# A nanobody against the NinG recombination protein

The target is the NinG recombination protein, or possibly one domain of it. The site combines helical surfaces, a pair of strand valines and a charged loop, and the binder is a 124-residue nanobody. All structures here are modeled, and every binding outcome is a prediction from those models, not a measurement.

Target sequence: MISGTRLIQLNALIQAGKSHDFYSWPEWDKLRREVLKLDNYECQRCKGMCRYRRAAIVHHVKHLRDRPDLALSVYDGDDRQLVSVCKRCHEELHPESQRQFKKNRAPLTLERWD

Starting nanobody: QLQLVESGGGLVQAGGSLRLSCTASGRTYRMGWFRQGPGKEREFVASINRSGRSIYYADSVKGRFTISRDNAKNTLYLQMNSLKSEDTAVYYCAKGYVIYWGDETFVIPDDDVWGKGTRVTVSS

Folding the sequences together gives this model.
């Protein structure tokens, strides 16, 4: 659960368009590792489709700007707010990174959301 | 430590109805029904949170099945109406959680806690 002081800091980052700085917080790094372990390092979307892929990313189901109070919460009520996913599933959530069909290209830059 | 026991399955004619029950040995939060048809992967059917305010159905059962719960009895229900042959399956209850992925919603079961299931056979 995010502290009141950290929530103020996160809201300031969001207003400045710098919400990605949240992902450098020590509290985030610690919680991210705990969520991966909770999920047995398995992509949960792939698990929902009866498939296995190793998780690489911990995803906020509700965006930081919409629910900054849930930034360090594994649950929103009895629903998961933090979910381990593979890179493919995370990229599929950001459709603009998949709109371009290019041949003989340099590797794609990972797009960010929020 | 948590135990889940399904009941209420049986043989029914197409168009008929059945009510499944799942009794938990203790307090539960989000619960769901899953089913596995002959030669198929286990698939999601319905889920309900503890308050009953968050309910999801698989598209194949919307309008025909109703999930409900009685928290005082630690019991989850599935009322199945207008049954079809494709509803033939072993039905399992499980605790789980929801993920939202674009327009999709997935209910992820906790694989550590499954009951033995209850068989539903729908004859034509």
């Amino acid at each position: 659960m995010i502290s009141g002081t950290r929530l103020i800091q996160l809201n300031a980052l969001i207003q400045a368009g710098k919400s990605h700085d949240f992902y450098s917080w020590p509290e985030w790094d610690k919680l991210r590792r705990e969520v991966l372990k909770l999920d047995n390092y398995e992509c949960q979307r792939c698990k929902g489709m009866c498939r296995y892929r190793r998780a690489a990313i911990v995803h906020h189901v509700k965006h930081l700007r919409d629910r900054p109070d849930l930034a360090l919460s594994v649950y929103d009520g009895d629903d998961r707010q933090l979910v381990s996913v593979c890179k493919r599933c995370h990229e599929e959530l950001h459709p603009e990174s998949q709109r371009q069909f290019k041949k003989n290209r340099a590797p794609l830059t990972l797009e960010r959301w929020d | 430590q948590l135990q889940l026991v399904e009941s209420g399955g049986g043989l029914v004619q197409a168009g008929g109805s059945l009510r499944l029950s799942c009794t938990a040995s203790g307090r539960t939060y989000r619960m769901g029904w899953f089913r596995q048809g002959p030669g198929k992967e286990r698939e999601f059917v319905a889920s309900i949170n503890r308050s009953g305010r968050s309910i999801y159905y698989a598209d194949s059962v919307k309008g025909r099945f109703t999930i409900s719960r009685d928290n005082a009895k630690n019991t989850l229900y599935l009322q199945m109406n207008s049954l079809k042959s494709e509803d033939t399956a072993v039905y399992y209850c499980a605790k789980g959680y929801v993920i939202y992925w674009g327009d999709e919603t997935f209910v992820i079961p906790d694989d550590d806690v499954w009951g033995k299931g209850t068989r539903v056979t729908v004859s034509s």

Numbering runs sequentially along each chain, without an antibody scheme. In the starting model, most contacts come from the nanobody's CDR3 loop, between Y97 and D111, while R30 in CDR1 and N49 in CDR2 reach the target's D79 and D78, respectively. Each variant is built on the current lead, the best design up to that point, and compared with it.

## CDR3 and the surface around target R45

The complex between the target and the I99N/W101V variant is predicted to be less tight than the starting one. Binder I99 lies against target R45 and V83. Binder W101 spreads across target R45, H59, V85, C89, H90 and L93 and hydrogen-bonds to the C89 backbone. Asparagine brings a polar amide to a greasy contact, and valine is far smaller than tryptophan. The variant has no reliable pose, so lost packing is only an inference.

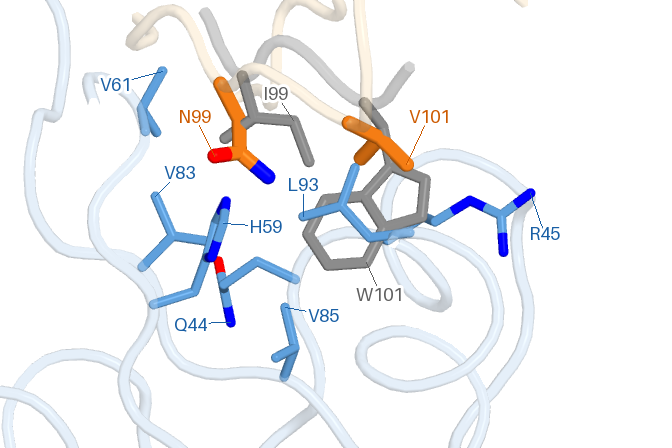
W101V and I99N laid onto the earlier pose near target R45, H59, V83 and V85, with old side chains gray, new ones orange and target residues blue. Each close-up shows one of several predicted models, with close polar atoms joined by dashes; the text follows the consensus of the predictions, so the two can differ.

Next is Y97N/V98Q/F106E, which is expected to bind more weakly than the current lead. Binder Y97 hydrogen-bonds to target Q44 and rests against Q44 and R80, V98 grazes the target's charged loop, and F106 covers target R45, G48 and M49. The model cannot place this variant with confidence, but trading both rings for smaller polar groups plausibly strips away useful contact surface.

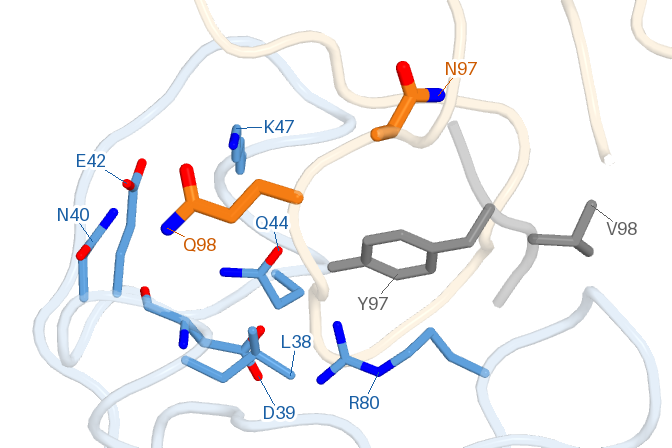
Y97N and V98Q laid onto the earlier pose, with target D39, Q44, K47 and R80.

For this binder, Y29H/W101I is predicted to hinder binding. Binder Y29, in CDR1, only brushes target D78, so suspicion falls on position 101, where branched isoleucine offers neither the flat face nor the NH of an indole. No dependable pose emerges to check this.

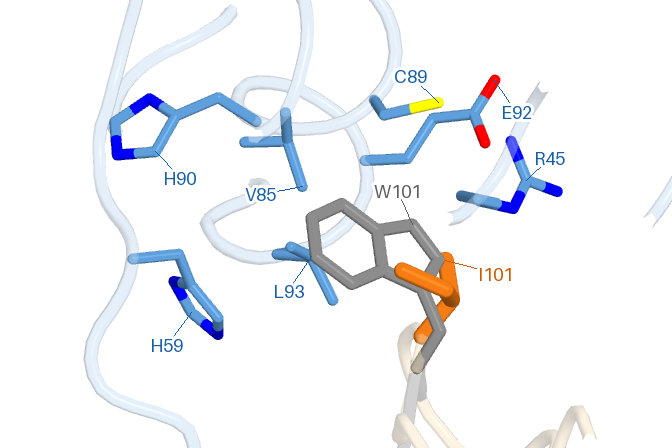
W101I among target R45, H59, V85, C89 and L93.

The I99V/F106Y/I108V variant is modeled to bind about as tightly as the current lead. In a shifted pose, binder V99 keeps target V83 but loses R45, Y106 keeps target R45 and M49 but loses G48, and V108 still meets target K47. These conservative substitutions seem tolerated as a set, but they are not carried forward.

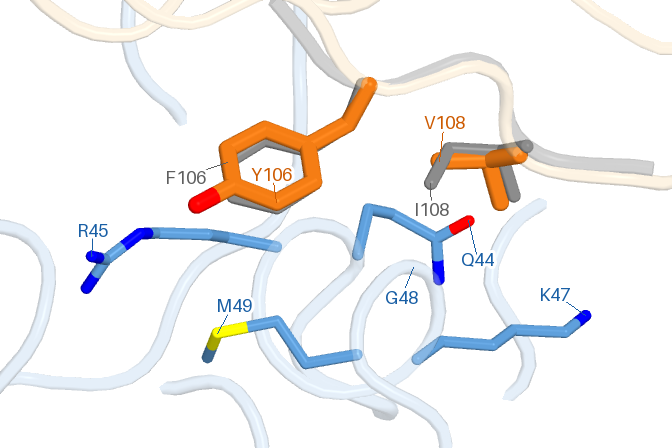
F106Y and I108V beside target R45, K47, G48 and M49.

## The V85 and L93 patch and the interface rim

The complex with the N49S/W101M variant is computed to be weaker than that with the current lead. Serine shortens the binder side chain that lies against target D78. Methionine keeps position 101 hydrophobic but replaces a rigid ring with a flexible chain. The new contacts are uncertain, and although hydrophobicity alone may not satisfy this patch, N49S could share the blame.

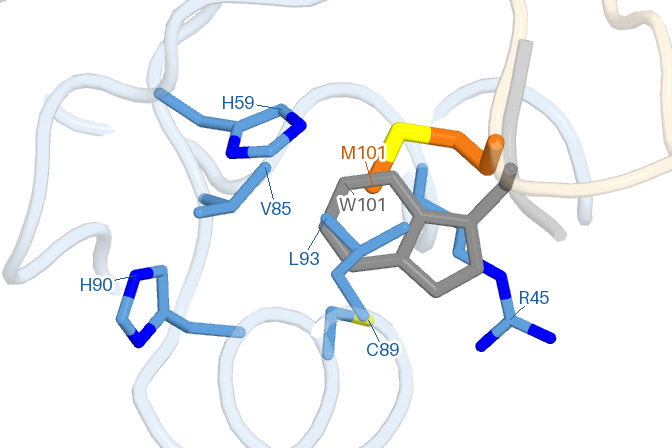
W101M with target R45, H59, V85, C89, H90 and L93.

With I99V/W101F, the binder is predicted to bind about as strongly as the current lead, which stays in place. Binder V99 again touches only target V83. F101 gives up target C89 and H90, including the backbone hydrogen bond, but keeps R45, H59, V85 and L93 and adds Q44 and V83. This suggests that an aromatic face matters more here than the indole's hydrogen bond.

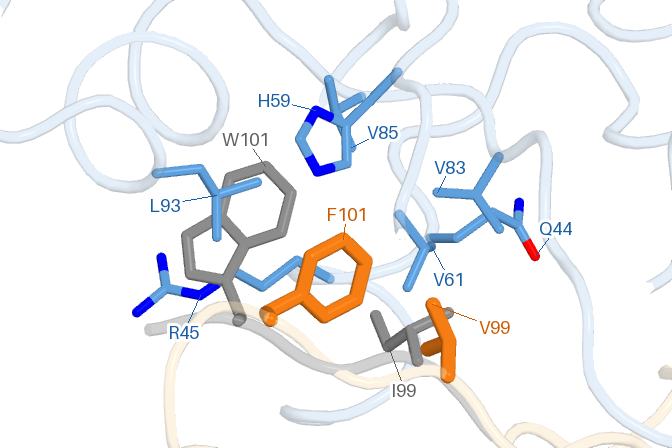
W101F and I99V among target Q44, R45, H59, V83, V85 and L93.

The pair R30K/V98Q is expected to hinder binding. Binder R30 forms a salt bridge with target D79, and V98 sits at the edge of target D79 and R80. Lysine keeps the charge but lacks arginine's forked hydrogen-bonding geometry, while glutamine is longer and more polar than valine. Both variants carrying V98Q fare worse, but neither isolates it or yields a trustworthy pose.

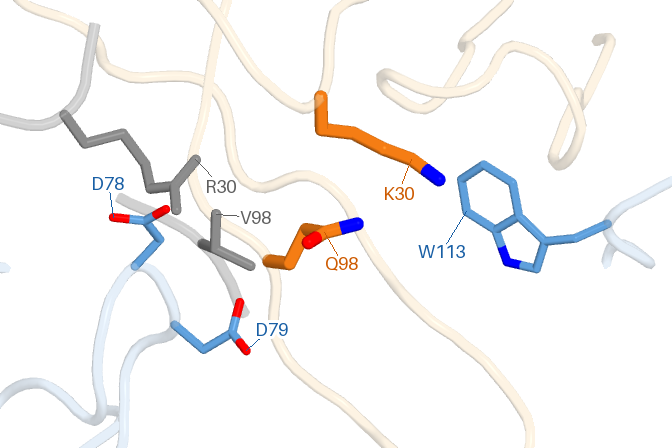
V98Q and R30K near target D78, D79 and W113.

The W101E/P109Q variant is modeled to hold the target less tightly than the current lead. Glutamate would bring a charge to the largely nonpolar target patch of V85, C89 and L93, a cost that nearby R45 may not repay. Binder P109 only skims target K47, though its ring may stiffen CDR3. With the variant's placement unresolved, both explanations are tentative.

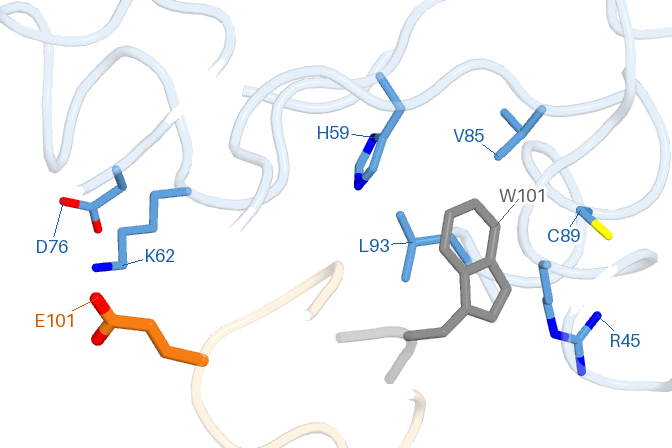
W101E laid onto the earlier pose, with target R45, H59, V85, C89 and L93.

The complex with Y97L/W101D/D111Y is predicted to be looser than that with the current lead. These substitutions remove the binder hydroxyl available to target Q44, the ring that covers the hydrophobic patch, and the carboxylate paired with target K47. Any of these losses could matter, and the model offers no firm arrangement that distinguishes them.

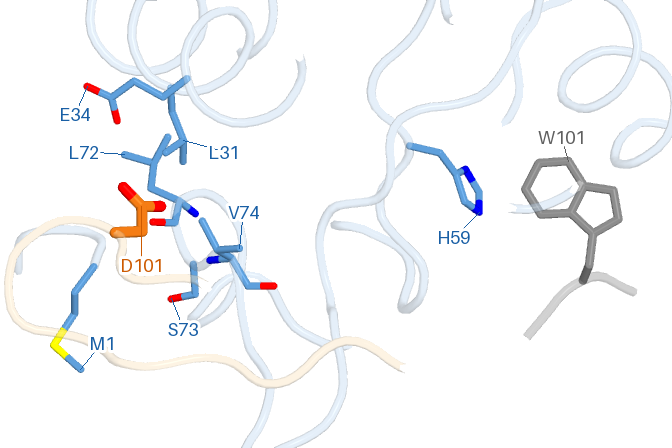
W101D laid onto the earlier pose, with target L31, E34, H59, L72 and V74.

## The D79 loop and the neighboring strand

Now take Y100H/F106Y, which is predicted to bind far more strongly and becomes the current lead. Binder Y100 lay against target V61, whereas H100 packs against target D79 and hydrogen-bonds to it, a natural pairing of an imidazole with a carboxylate. Y106 covers target R45, G48 and M49 as phenylalanine did. The pose shifts, so that binder I99 gains target Q44 and R80 while binder R30 loses its salt bridge to D79. The new contacts point toward histidine as the main contributor, but neither substitution is tested alone.

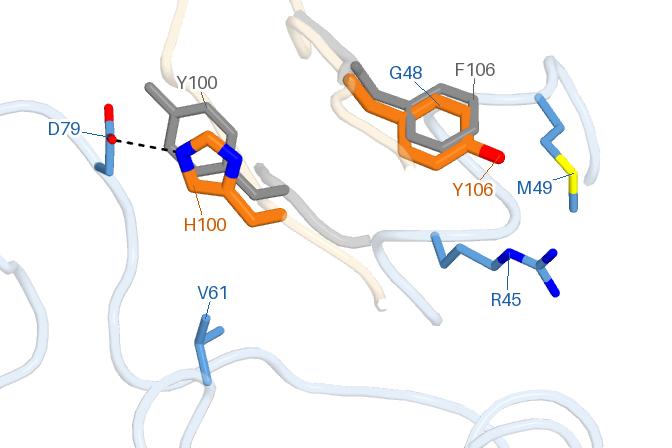
F106Y and Y100H, with the old binder laid onto the new pose, near target R45, G48, M49, V61 and D79.

For this binder, Y29E/I99L is computed to help binding, and both substitutions are carried forward. Binder position 29 has no steady target contact before or after. L99 keeps target Q44, R45 and V83 but lets go of R80, and farther along the loop the backbone of binder P109 gains a hydrogen bond to target K47. CDR3 may settle a little differently, but the contacts at the substituted positions do not explain the gain.

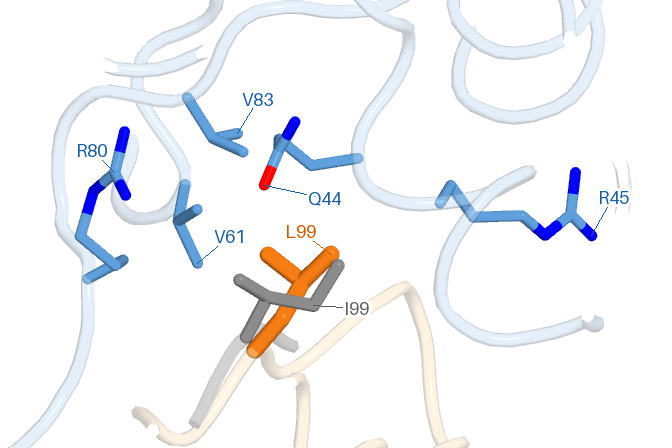
I99L among target Q44, R45, V61, R80 and V83.

## The helical surfaces beneath CDR3

The W101S/E104Y variant is predicted to bind far less tightly than the current lead. Serine is too small to replace binder W101 across target R45, H59, V85, C89 and L93. Binder E104 touches target L110 and forms a salt bridge with R45, which neutral tyrosine cannot reproduce. No convincing pose results, possibly because that arginine loses both an aromatic neighbor and its counter-charge.

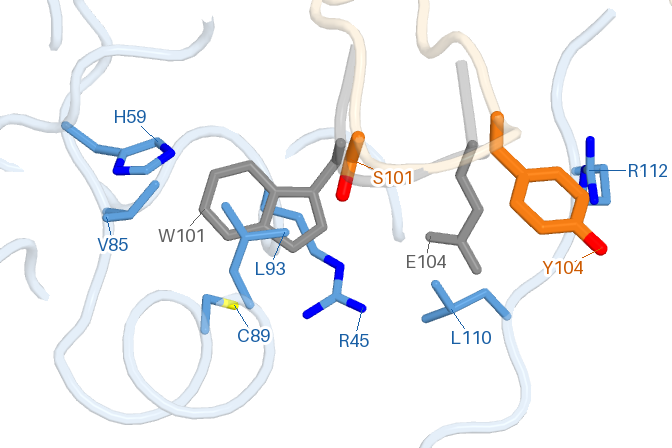
W101S and E104Y laid onto the earlier pose, with target R45, V85, C89, L93 and L110.

The complex with W101F/Y106P is expected to be far weaker than that with the current lead. Phenylalanine at 101 was tolerated earlier, which makes proline the likelier cause. It removes the binder ring lying over target R45, G48 and M49 and restricts the loop's backbone. The variant cannot be positioned reliably, so this remains an inference.

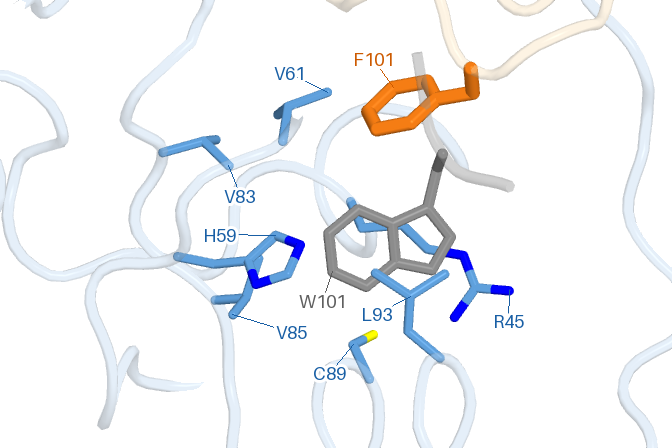
W101F laid onto the earlier pose, with target R45, H59, V85, C89 and L93.

With L99I/W101F/I108L, the binder is modeled to bind more strongly, and this variant becomes the current lead. As the pose shifts, the restored I99 trades target R45 for R80 while keeping Q44 and V83. F101 loses target H59 but holds R45, V85, C89 and L93, and L108 meets target Q44 and K47 just as isoleucine did. The partners change little, so the gain may reflect a better combined fit of these hydrophobic shapes.

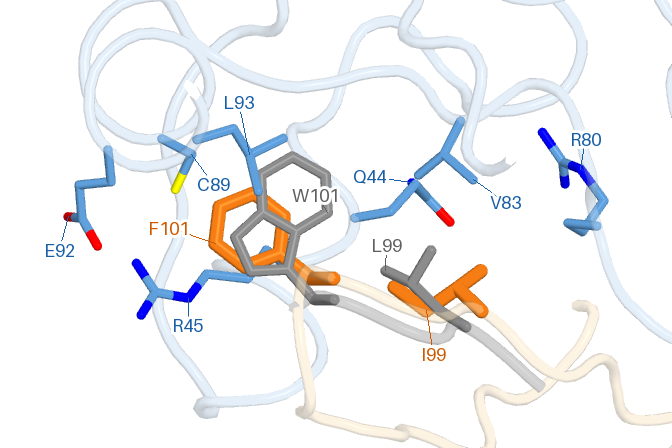
W101F and L99I among target Q44, R45, R80, V83, C89 and L93.

The set V98A/L108I/P109A is predicted to hinder binding severely. Binder A98 keeps the backbone hydrogen bond to target R80 but no longer packs against D79. A109 makes only glancing contact with target K47 and loses the backbone hydrogen bond that proline had. In the shifted pose, I108 adds target G48 and binder R30 regains its salt bridge to target D79, evidently without compensating. Valine and proline may help shape the loop as well as supply contacts.

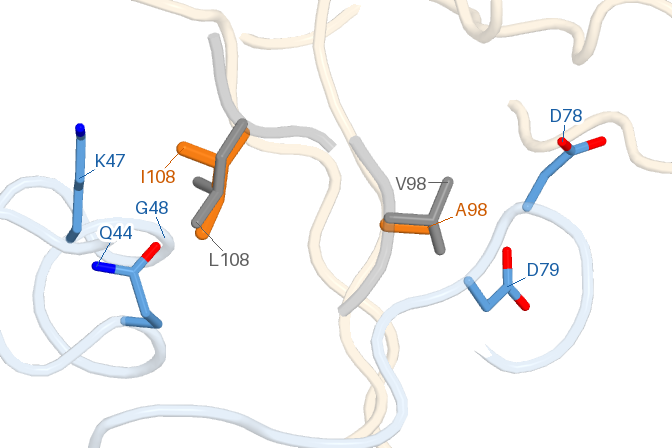
L108I and V98A near target Q44, K47, G48, D78 and D79.

The I99E/F101T variant is computed to bind far less tightly than the current lead. Binder I99 sits against target Q44, R80 and V83, and F101 against target R45, V85, C89 and L93. Glutamate might look attractive near these arginines, but it would be costly to bury beside a valine, and threonine covers much less surface than a ring. Lost hydrophobic packing is the probable explanation, though there is no secure pose to confirm it.

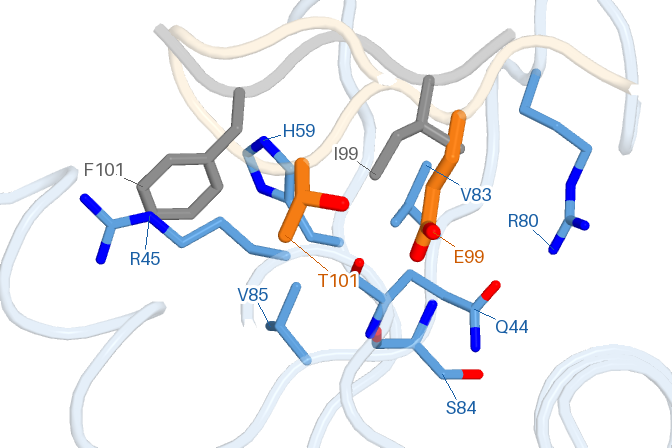
F101T and I99E laid onto the earlier pose, with target Q44, R45, R80, V83 and V85.

## The interface as a whole

The best design is the one produced by L99I/W101F/I108L. It differs from the start by Y29E/Y100H/W101F/F106Y/I108L, with position 99 back at isoleucine. Its interface is modeled with confidence, and its predicted binding is far stronger than that of the starting nanobody.

Final nanobody: QLQLVESGGGLVQAGGSLRLSCTASGRTERMGWFRQGPGKEREFVASINRSGRSIYYADSVKGRFTISRDNAKNTLYLQMNSLKSEDTAVYYCAKGYVIHFGDETYVLPDDDVWGKGTRVTVSS

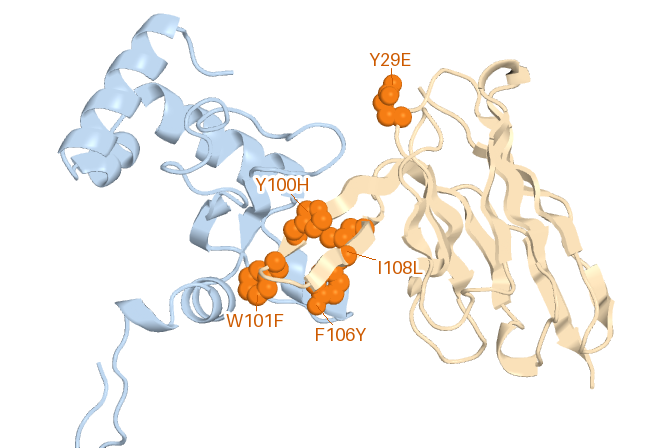
The whole final complex, with the target pale blue, the binder pale orange and the side chains that differ from the start as orange spheres.

The predictions favor a CDR3 that lays hydrophobic side chains across the target's helices and strand. Binder position 101 wants an aromatic ring, phenylalanine or tryptophan, over target R45, V85, C89 and L93. Position 106 wants tyrosine or phenylalanine over target R45, G48 and M49. Aliphatic residues suit position 99, against target V83, and position 108, against target Q44 and K47.

Around that core, the favored design pairs binder H100 with target D79, Y97 with target Q44, and the acidic E104 and D111 with target R45 and K47. It also keeps V98 and P109, whose backbones hydrogen-bond to target R80 and K47. The salt bridge from binder R30 appears dispensable in this pose.

The predictions disfavor variants with a nonaromatic residue at 101, a polar or charged one at 99, glutamate or proline at 106, or replacements for Y97, V98, E104, P109 or D111. Every variant changes several residues at once, so these preferences are patterns across combinations, and the call for a ring at 101 is the best supported.